The target is the phosphoribosylformylglycinamidine synthase subunit PurS from Halobacteria.

Target sequence: MAAYTASVTVRLKPGVLDPEAETTKRALERLDFELEGLRSADRFEIDMEAMSADAAADRADAMATRLLANPTIHDYTVEVDPAETKPTQAEPTSADPASVDPTDADPASEVPEEETPR

Starting nanobody, numbered sequentially along the chain: QVQLQESGGGLVQPGGSLRLSCAASGDTISNAAVGWYRQSPGKQRELVATISRSGTPIHVYSVKGRFTISRENAKNAWYLQMNSLKPEDTGVYYCHAHFGDRDESWGQGTQVTVSS

Predicted complex (target, then binder):
Amino acid sequence: MAAYTASVTVRLKPGVLDPEAETTKRALERLDFELEGLRSADRFEIDMEAMSADAAADRADAMATRLLANPTIHDYTVEVDPAETKPTQAEPTSADPASVDPTDADPASEVPEEETPR
Amino acid sequence: QVQLQESGGGLVQPGGSLRLSCAASGDTISNAAVGWYRQSPGKQRELVATISRSGTPIHVYSVKGRFTISRENAKNAWYLQMNSLKPEDTGVYYCHAHFGDRDESWGQGTQVTVSS
């Protein structure tokens, strides 16, 4: 048994209308970006244990055919990464409290307090 | 008991093509996920491509667009068409079949050498 990450990418077949993609394209054009087209896809990254890489791929394909994709309107692809490339997420055991300074990070847009009335 | 035999390996120049074949005997592959692995010198054996039991081909990124796996259940065989070969594709190629969660079979390997 070894660990694998299988990636299933699901997209609409050619010729299937995608109103949300069109809405997104028009929103980008309103922001003054030039583009000829826009398509989107769903990507599922599935962590599993399997006896081999092709066993992991076969299981991920079964997930795609049974749930993740609708064969009438979707195409999908499956990729499998070997277990030795674990990205660990850098959260091993050090739940580091010194990272308490997240205030200077991204939530600066969450500072509506300058409206503190009296 | 399933036995697998590879064929089609050899020496080829960069940019060339080879077609590997795997023939299975002893049982049908219609209920198996089948595939190809390779082992380069000094490296672990790694998956190259597989076809699921439902017929979905899956290629690793490094060979996508250059290699094509296919299967013929009626002939109990599957194939790897290798185009645009590069020196880094050099290695021993093994066919592999996986029957459910516990049964697998390996071929003996065929050498592919890409060298000018």

Every structure and binding outcome here comes from computation, and none is measured.

The first variant is F99W, in the binder's CDR3, where Phe99 has no steady contact with the target. The predicted interface is likely better than that of the starting design, so this becomes the running best. Trp99 makes no steady contact either, but the pose shifts and the binder's Glu104 now rests against the target's Met51. Any benefit is presumably indirect, perhaps through the shape of the loop.

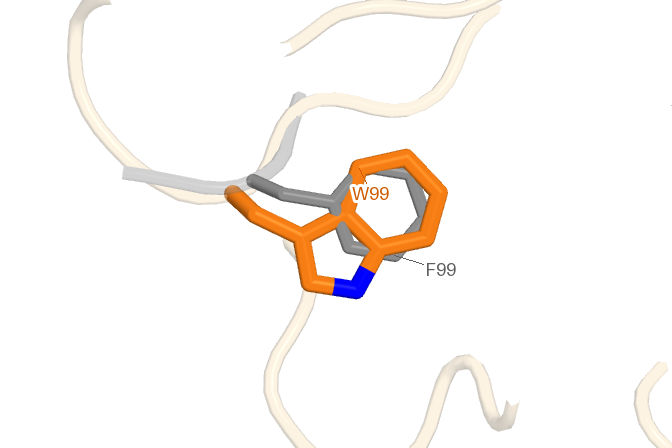
F99W, with the old binder laid onto the new pose and no target residue near enough to draw; close-ups show old side chains in gray, new ones in orange and target residues in blue. The close-ups each come from a single predicted structure, whose polar contacts are dashed; some don't hold up in repeat predictions, and the text doesn't count them.

Next is S54G in CDR2, where the binder's Ser54 hydrogen-bonds to Asp61 on the target's helix. The variant is predicted to perform like the running best, which stays as it is. Gly54 has no steady contact, and the pose moves. That hydrogen bond seems dispensable, possibly because the binder's Ser52 and Thr56 already serve the same carboxylate.

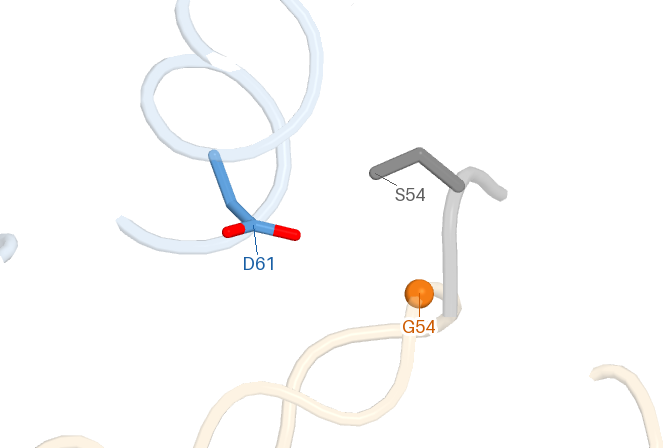
S54G beside the target's Asp61.

E104W replaces the CDR3 glutamate that lies against the target's Met51. Predicted binding drops sharply, and the mutation is discarded. The variant has no reliable docked position, so there are no new contacts to read. Tryptophan might seem a natural partner for methionine, but the large ring may not fit here, or may disturb CDR3.

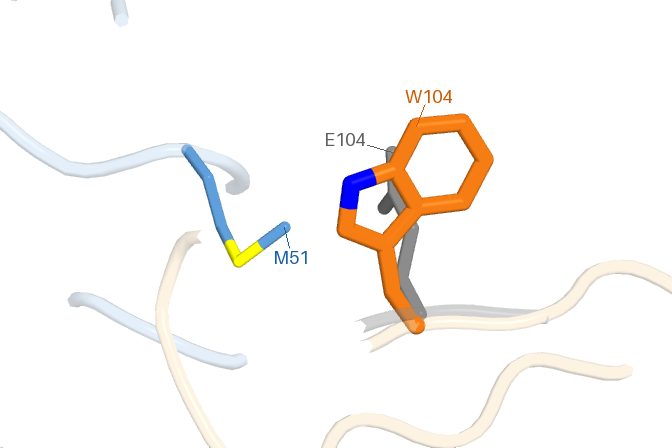
E104W laid onto the earlier design's pose, near the target's Met51.

S52T changes a CDR2 serine that sits against the target's Asp58 and Asp61 and hydrogen-bonds to the latter. The modelled interface is likely better than that of the running best, and Thr52 is carried forward along with Trp99. Threonine keeps the same contacts. The pose shifts, and three others fade: binder Ala33 with target Asp58, binder Ser54 with target Asp61, and binder Glu104 with target Met51. The contacts don't explain the gain, though the added methyl may fill space or steady the hydroxyl.

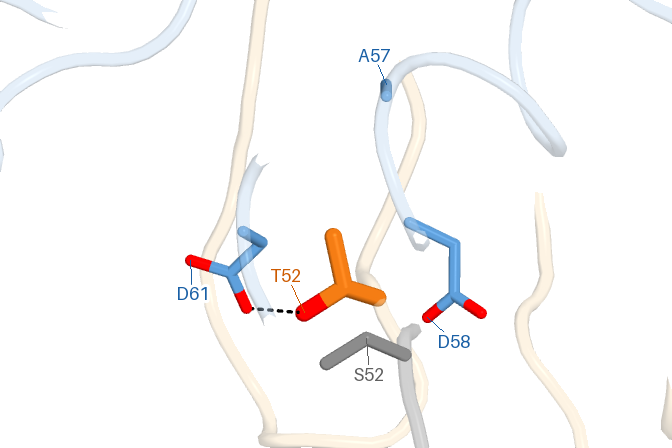
S52T with the target's Ala57, Asp58 and Asp61.

I58Y alters the CDR2 isoleucine that packs against Val78 on a target strand. This binder is predicted to underperform the running best, so Ile58 stays. Tyr58 reaches the target's Glu79 and Val80, hydrogen-bonding to the Val80 backbone, but leaves Val78. In the shifted pose, the binder's Ala33 and Ser54 regain their contacts, while its Leu47 and His98 come away from the target's Asp54 and Asp58, respectively. A new hydrogen bond apparently doesn't make up for a snug hydrophobic fit.

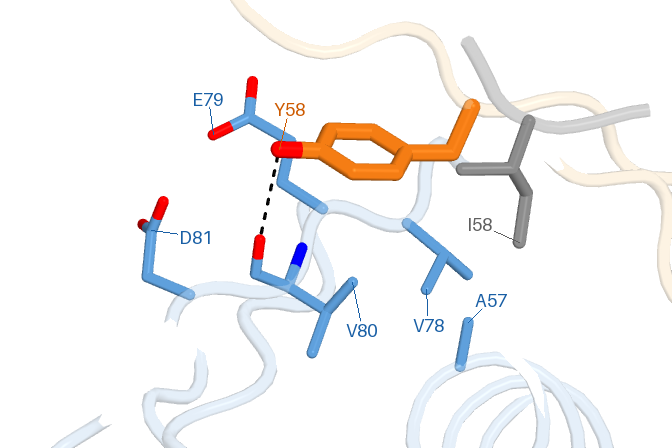
I58Y with the target's Ala57 and the stretch from Val78 to Asp81.

S54G+D101P+E104P changes three binder residues that only graze the target: Ser54 at Asp61 and Thr65, Asp101 at Met51, Ala55 and Arg59, and Glu104 at Met51. Predicted binding falls steeply, and none of the three is kept. No dependable pose emerges. Since S54G alone was neutral on an earlier background, suspicion falls on the two CDR3 prolines, which restrict the backbone and remove its amide hydrogens. This variant can't separate their effects, though.

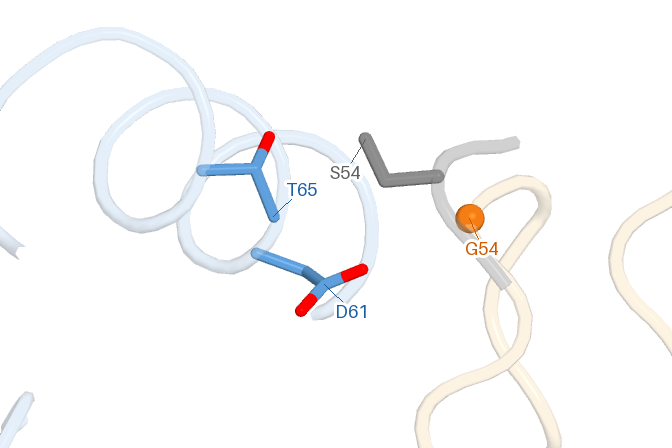
The S54G mutation of this variant, with the target's Asp61 and Thr65.

I58L swaps the binder's isoleucine on the target's Val78 for its isomer. The computed interface is likely worse than that of the running best, and the mutation is dropped. Leu58 still touches Val78, and the binder's Ser54 recovers its hydrogen bond to the target's Asp61 as the pose adjusts. Taken with the tyrosine result, this suggests that shape matters as well as hydrophobicity. Isoleucine branches at the beta carbon, which suits a strand and keeps its bulk near the backbone.

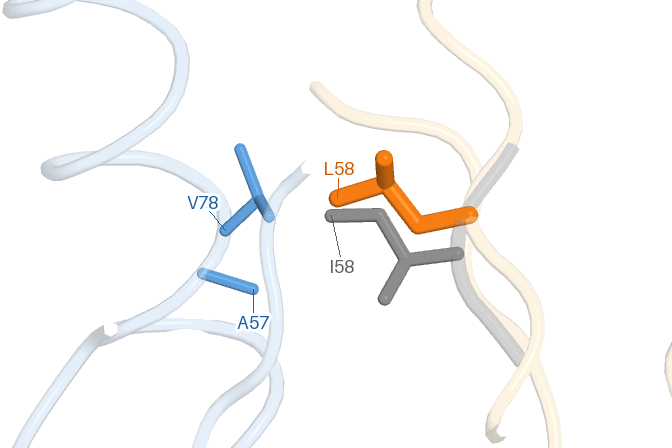
I58L with the target's Ala57 and Val78.

P57S+H98K+D101Y spans two binder loops. Pro57 in CDR2 has no steady contact, while in CDR3 His98 lies against the target's Ala55 and Asp58, and Asp101 brushes its Met51, Ala55 and Arg59. The variant is predicted to underperform the running best by a wide margin and is set aside. It yields no trustworthy pose, and no single mutation can be blamed. Lysine might be expected to suit such an acidic helix, but any attraction it offers is not enough in this combination.

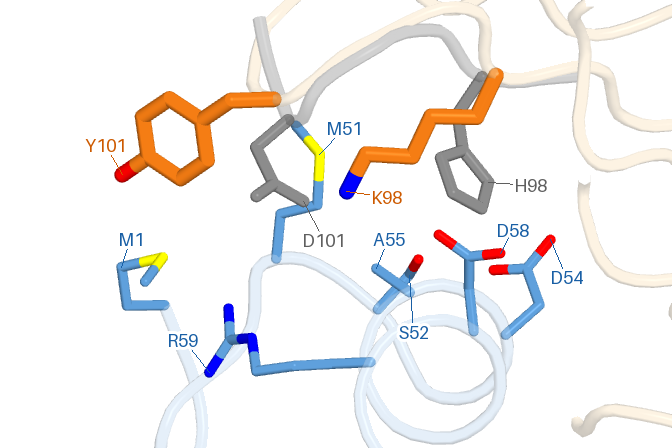
H98K and D101Y laid onto the earlier design's pose, with target residues including Met51, Ala55, Asp58 and Arg59.

P57F changes that same CDR2 proline, which has no regular partner on the target. Predicted binding stays level, so the running best keeps Pro57. Phe57 only skims Val100, Asp104 and Glu110 in the target's tail, and a pose shift returns the binder's Glu104 to the target's Met51. The tail's sequence looks flexible, so glancing contacts there probably count for little.

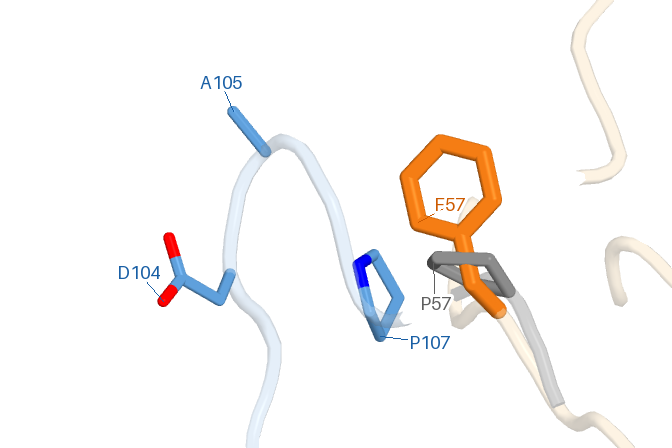
P57F, with the old binder laid onto the new pose, near the target's Asp104, Ala105 and Pro107.

S54F puts a ring in place of the binder's Ser54, currently in light contact with the target's Asp61 and Thr65. The predicted interface is likely far worse than that of the running best, and the serine is retained. Phe54 lies against the target's Asp61, Ala62 and Thr65. The pose changes, and the binder's Ala33 and Glu104 regain the target's Asp58 and Met51, respectively. Despite the added contact, a rigid nonpolar ring may crowd the helix or shield Asp61 from water without offering a hydrogen bond.

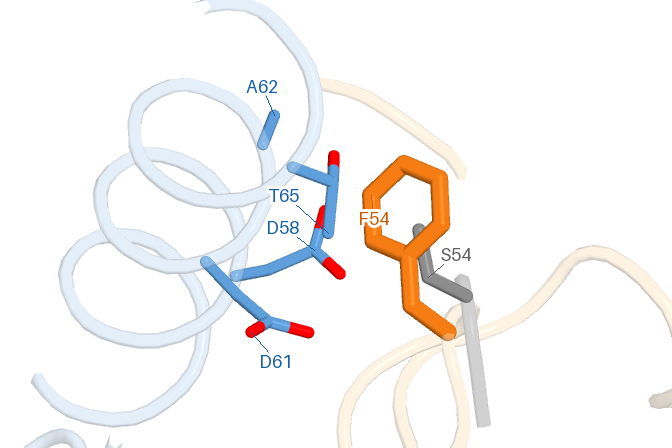
S54F with the target's Asp58, Asp61, Ala62 and Thr65.

A33P+I58V+H98V touches all three CDRs. The binder's Ala33 just reaches the target's Asp58, its Ile58 rests on Val78, and its His98 lies against Ala55 and Asp58. The variant is predicted to outperform the running best and takes its place, with all three mutations carried forward. Pro33 now packs against the target's Asp58, Val58 holds on to Val78, and Val98 meets Met51 and Ala55. In the new pose, the binder's Ser54 bonds to the target's Asp61 and its Glu104 touches Met51. At the target's Asp54, the binder loses its Leu47 contact and the bond from Tyr37 to the backbone.

Plausibly, proline stiffens CDR1, Val58 preserves beta branching, and Val98 suits a nonpolar patch. None is tested alone, so the credit belongs to the set.

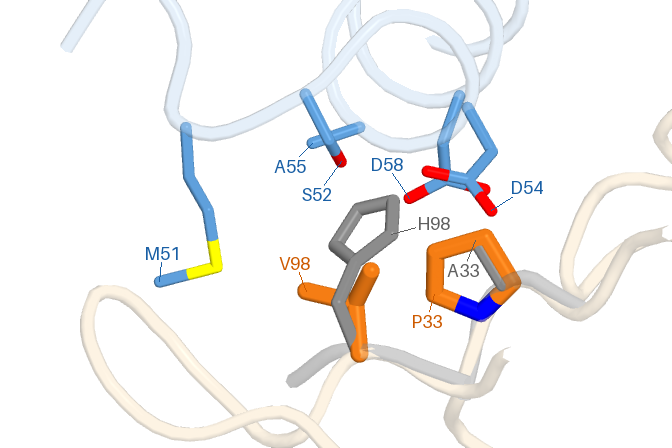
H98V and A33P, with the old binder laid onto the new pose, beside the target's Met51, Ser52, Asp54, Ala55 and Asp58.

S54R replaces the binder's Ser54, which is again hydrogen-bonded to the target's Asp61. Predicted binding holds steady, and the running best is unchanged. Arg54 settles against the target's Thr65 and forms no salt bridge with Asp61. With glycine and arginine both tolerated, size alone can't explain the phenylalanine result. A flexible side chain with a charged tip can probably bend toward water in a way the ring cannot.

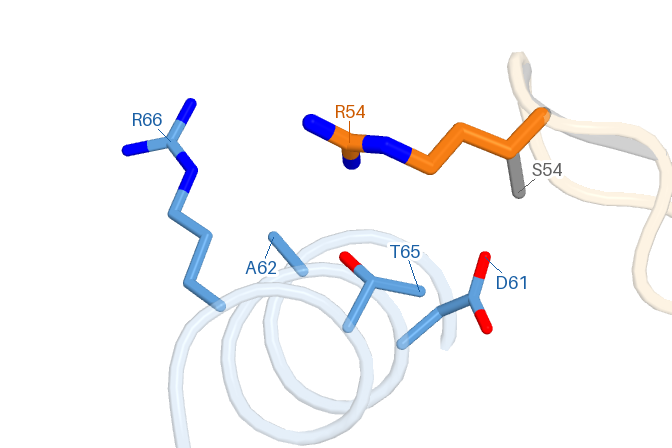
S54R with the target's Asp61, Ala62, Thr65 and Arg66.

T56D changes a CDR2 threonine that hydrogen-bonds to the target's Asp61 and Tyr76 and also packs against Asp61. The modelled interface is likely much worse than that of the running best, so it is not kept. The binder no longer finds a convincing pose. The probable cause is repulsion from placing a new carboxylate right next to the target's Asp61.

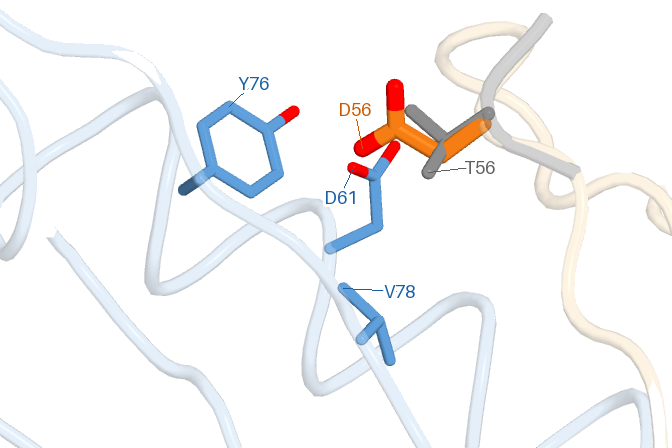
T56D laid onto the earlier design's pose, with the target's Asp61, Tyr76 and Val78.

T56M takes the same threonine, with its bonds to the target's Asp61 and Tyr76, to a longer nonpolar residue. The variant is predicted to perform on a par with the running best, and Thr56 remains. Met56 gives up both hydrogen bonds but nestles against the target's Asp61, Tyr76 and Val78. Packing can apparently stand in for the bonds, which supports reading the aspartate result as a problem of charge.

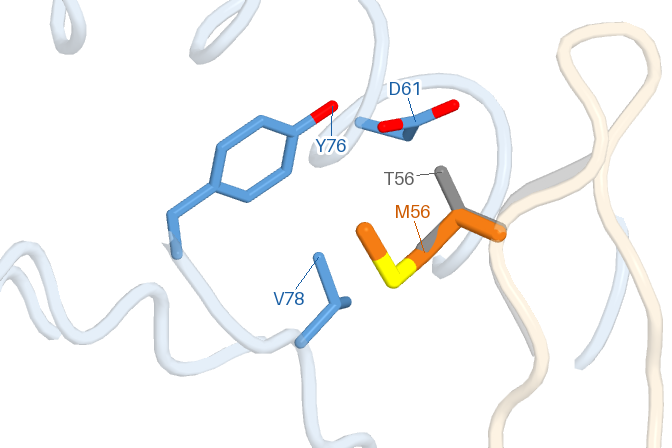
T56M with the target's Asp61, Tyr76 and Val78.

H96S shrinks the CDR3 histidine that hydrogen-bonds to the target's Asp54. Predicted binding drops heavily, and His96 stays. Ser96 still bonds to Asp54, but its surroundings change. The binder's Val98 loses the target's Ala55, and the binder's Glu104 leaves Met51, bonds to the target's Ser52 and ends up near the like-charged Asp54. The histidine ring seems to do more than supply a bond, perhaps filling space and holding CDR3 in position.

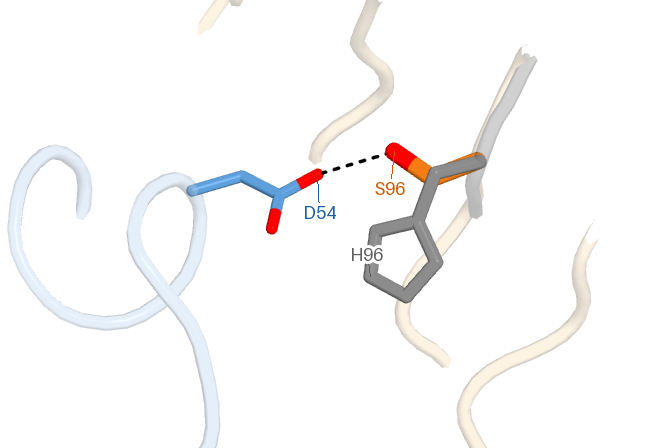
H96S, with the old binder laid onto the new pose, at the target's Asp54.

R53P replaces a CDR2 arginine that engages the target's Asp58 through a salt bridge, a backbone hydrogen bond and packing. The computed interface is likely worse than that of the running best, and the arginine is kept. Pro53 retains only the packing, while the binder's Pro33 picks up contact with the target's Asp54. Proline has neither a charge nor an amide hydrogen, which likely explains the loss, although the two effects can't be separated here.

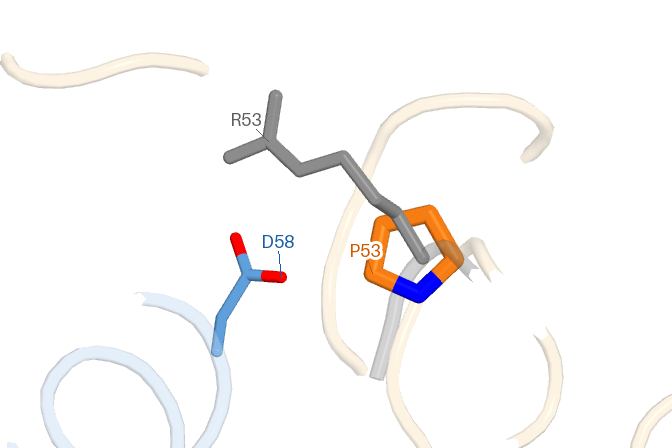
R53P at the target's Asp58.

The best design overall carries A33P+S52T+I58V+H98V+F99W. It is predicted to bind far better than the starting nanobody, and its interface is modelled with confidence.

Final sequence: QVQLQESGGGLVQPGGSLRLSCAASGDTISNAPVGWYRQSPGKQRELVATITRSGTPVHVYSVKGRFTISRENAKNAWYLQMNSLKPEDTGVYYCHAVWGDRDESWGQGTQVTVSS

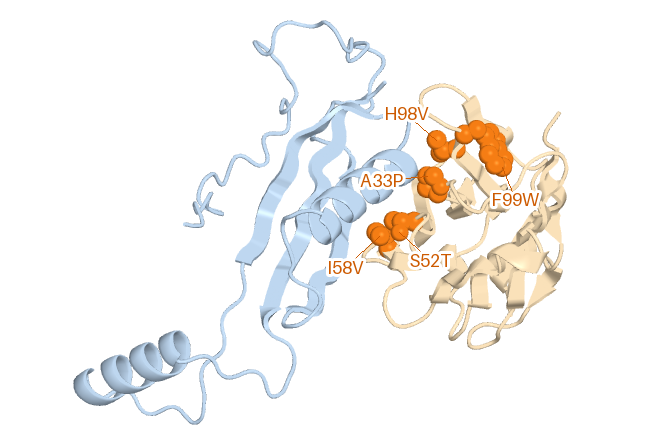
The final complex, with the target in pale blue, the binder in pale orange and the side chains that differ from the start as orange spheres.

The predictions favor a binder that meets the three aspartates on the target's helix with well-fitted hydrogen-bond donors. Target Asp54 takes the binder's His96 and framework Tyr37, with Thr50 packed alongside. Target Asp58 takes the charge and backbone of Arg53, with Pro33 and Thr52 against it. Target Asp61 takes the hydroxyls of Thr52, Ser54 and Thr56, although position 54 also tolerates glycine or arginine, and position 56 tolerates methionine.

Around that core, the favored side chains are compact and nonpolar: a beta-branched residue at binder position 58 for the target's Val78, and valine at 98 for its Met51 and Ala55, the latter supported only as part of a set. The binder's framework Leu47 on target Ala53 and Lys64 paired with target Glu79 are present in both the starting and final designs but go untested. Tryptophan at binder position 99 is favored even without a steady contact.

On the binder, the predictions argue against a negative charge at 56, phenylalanine at 54, tyrosine or leucine at 58, tryptophan at 104, serine at 96 and proline at 53, and they suggest caution with prolines in CDR3. Extra contacts alone are a poor guide here, and the shape and charge of each side chain appear to matter more.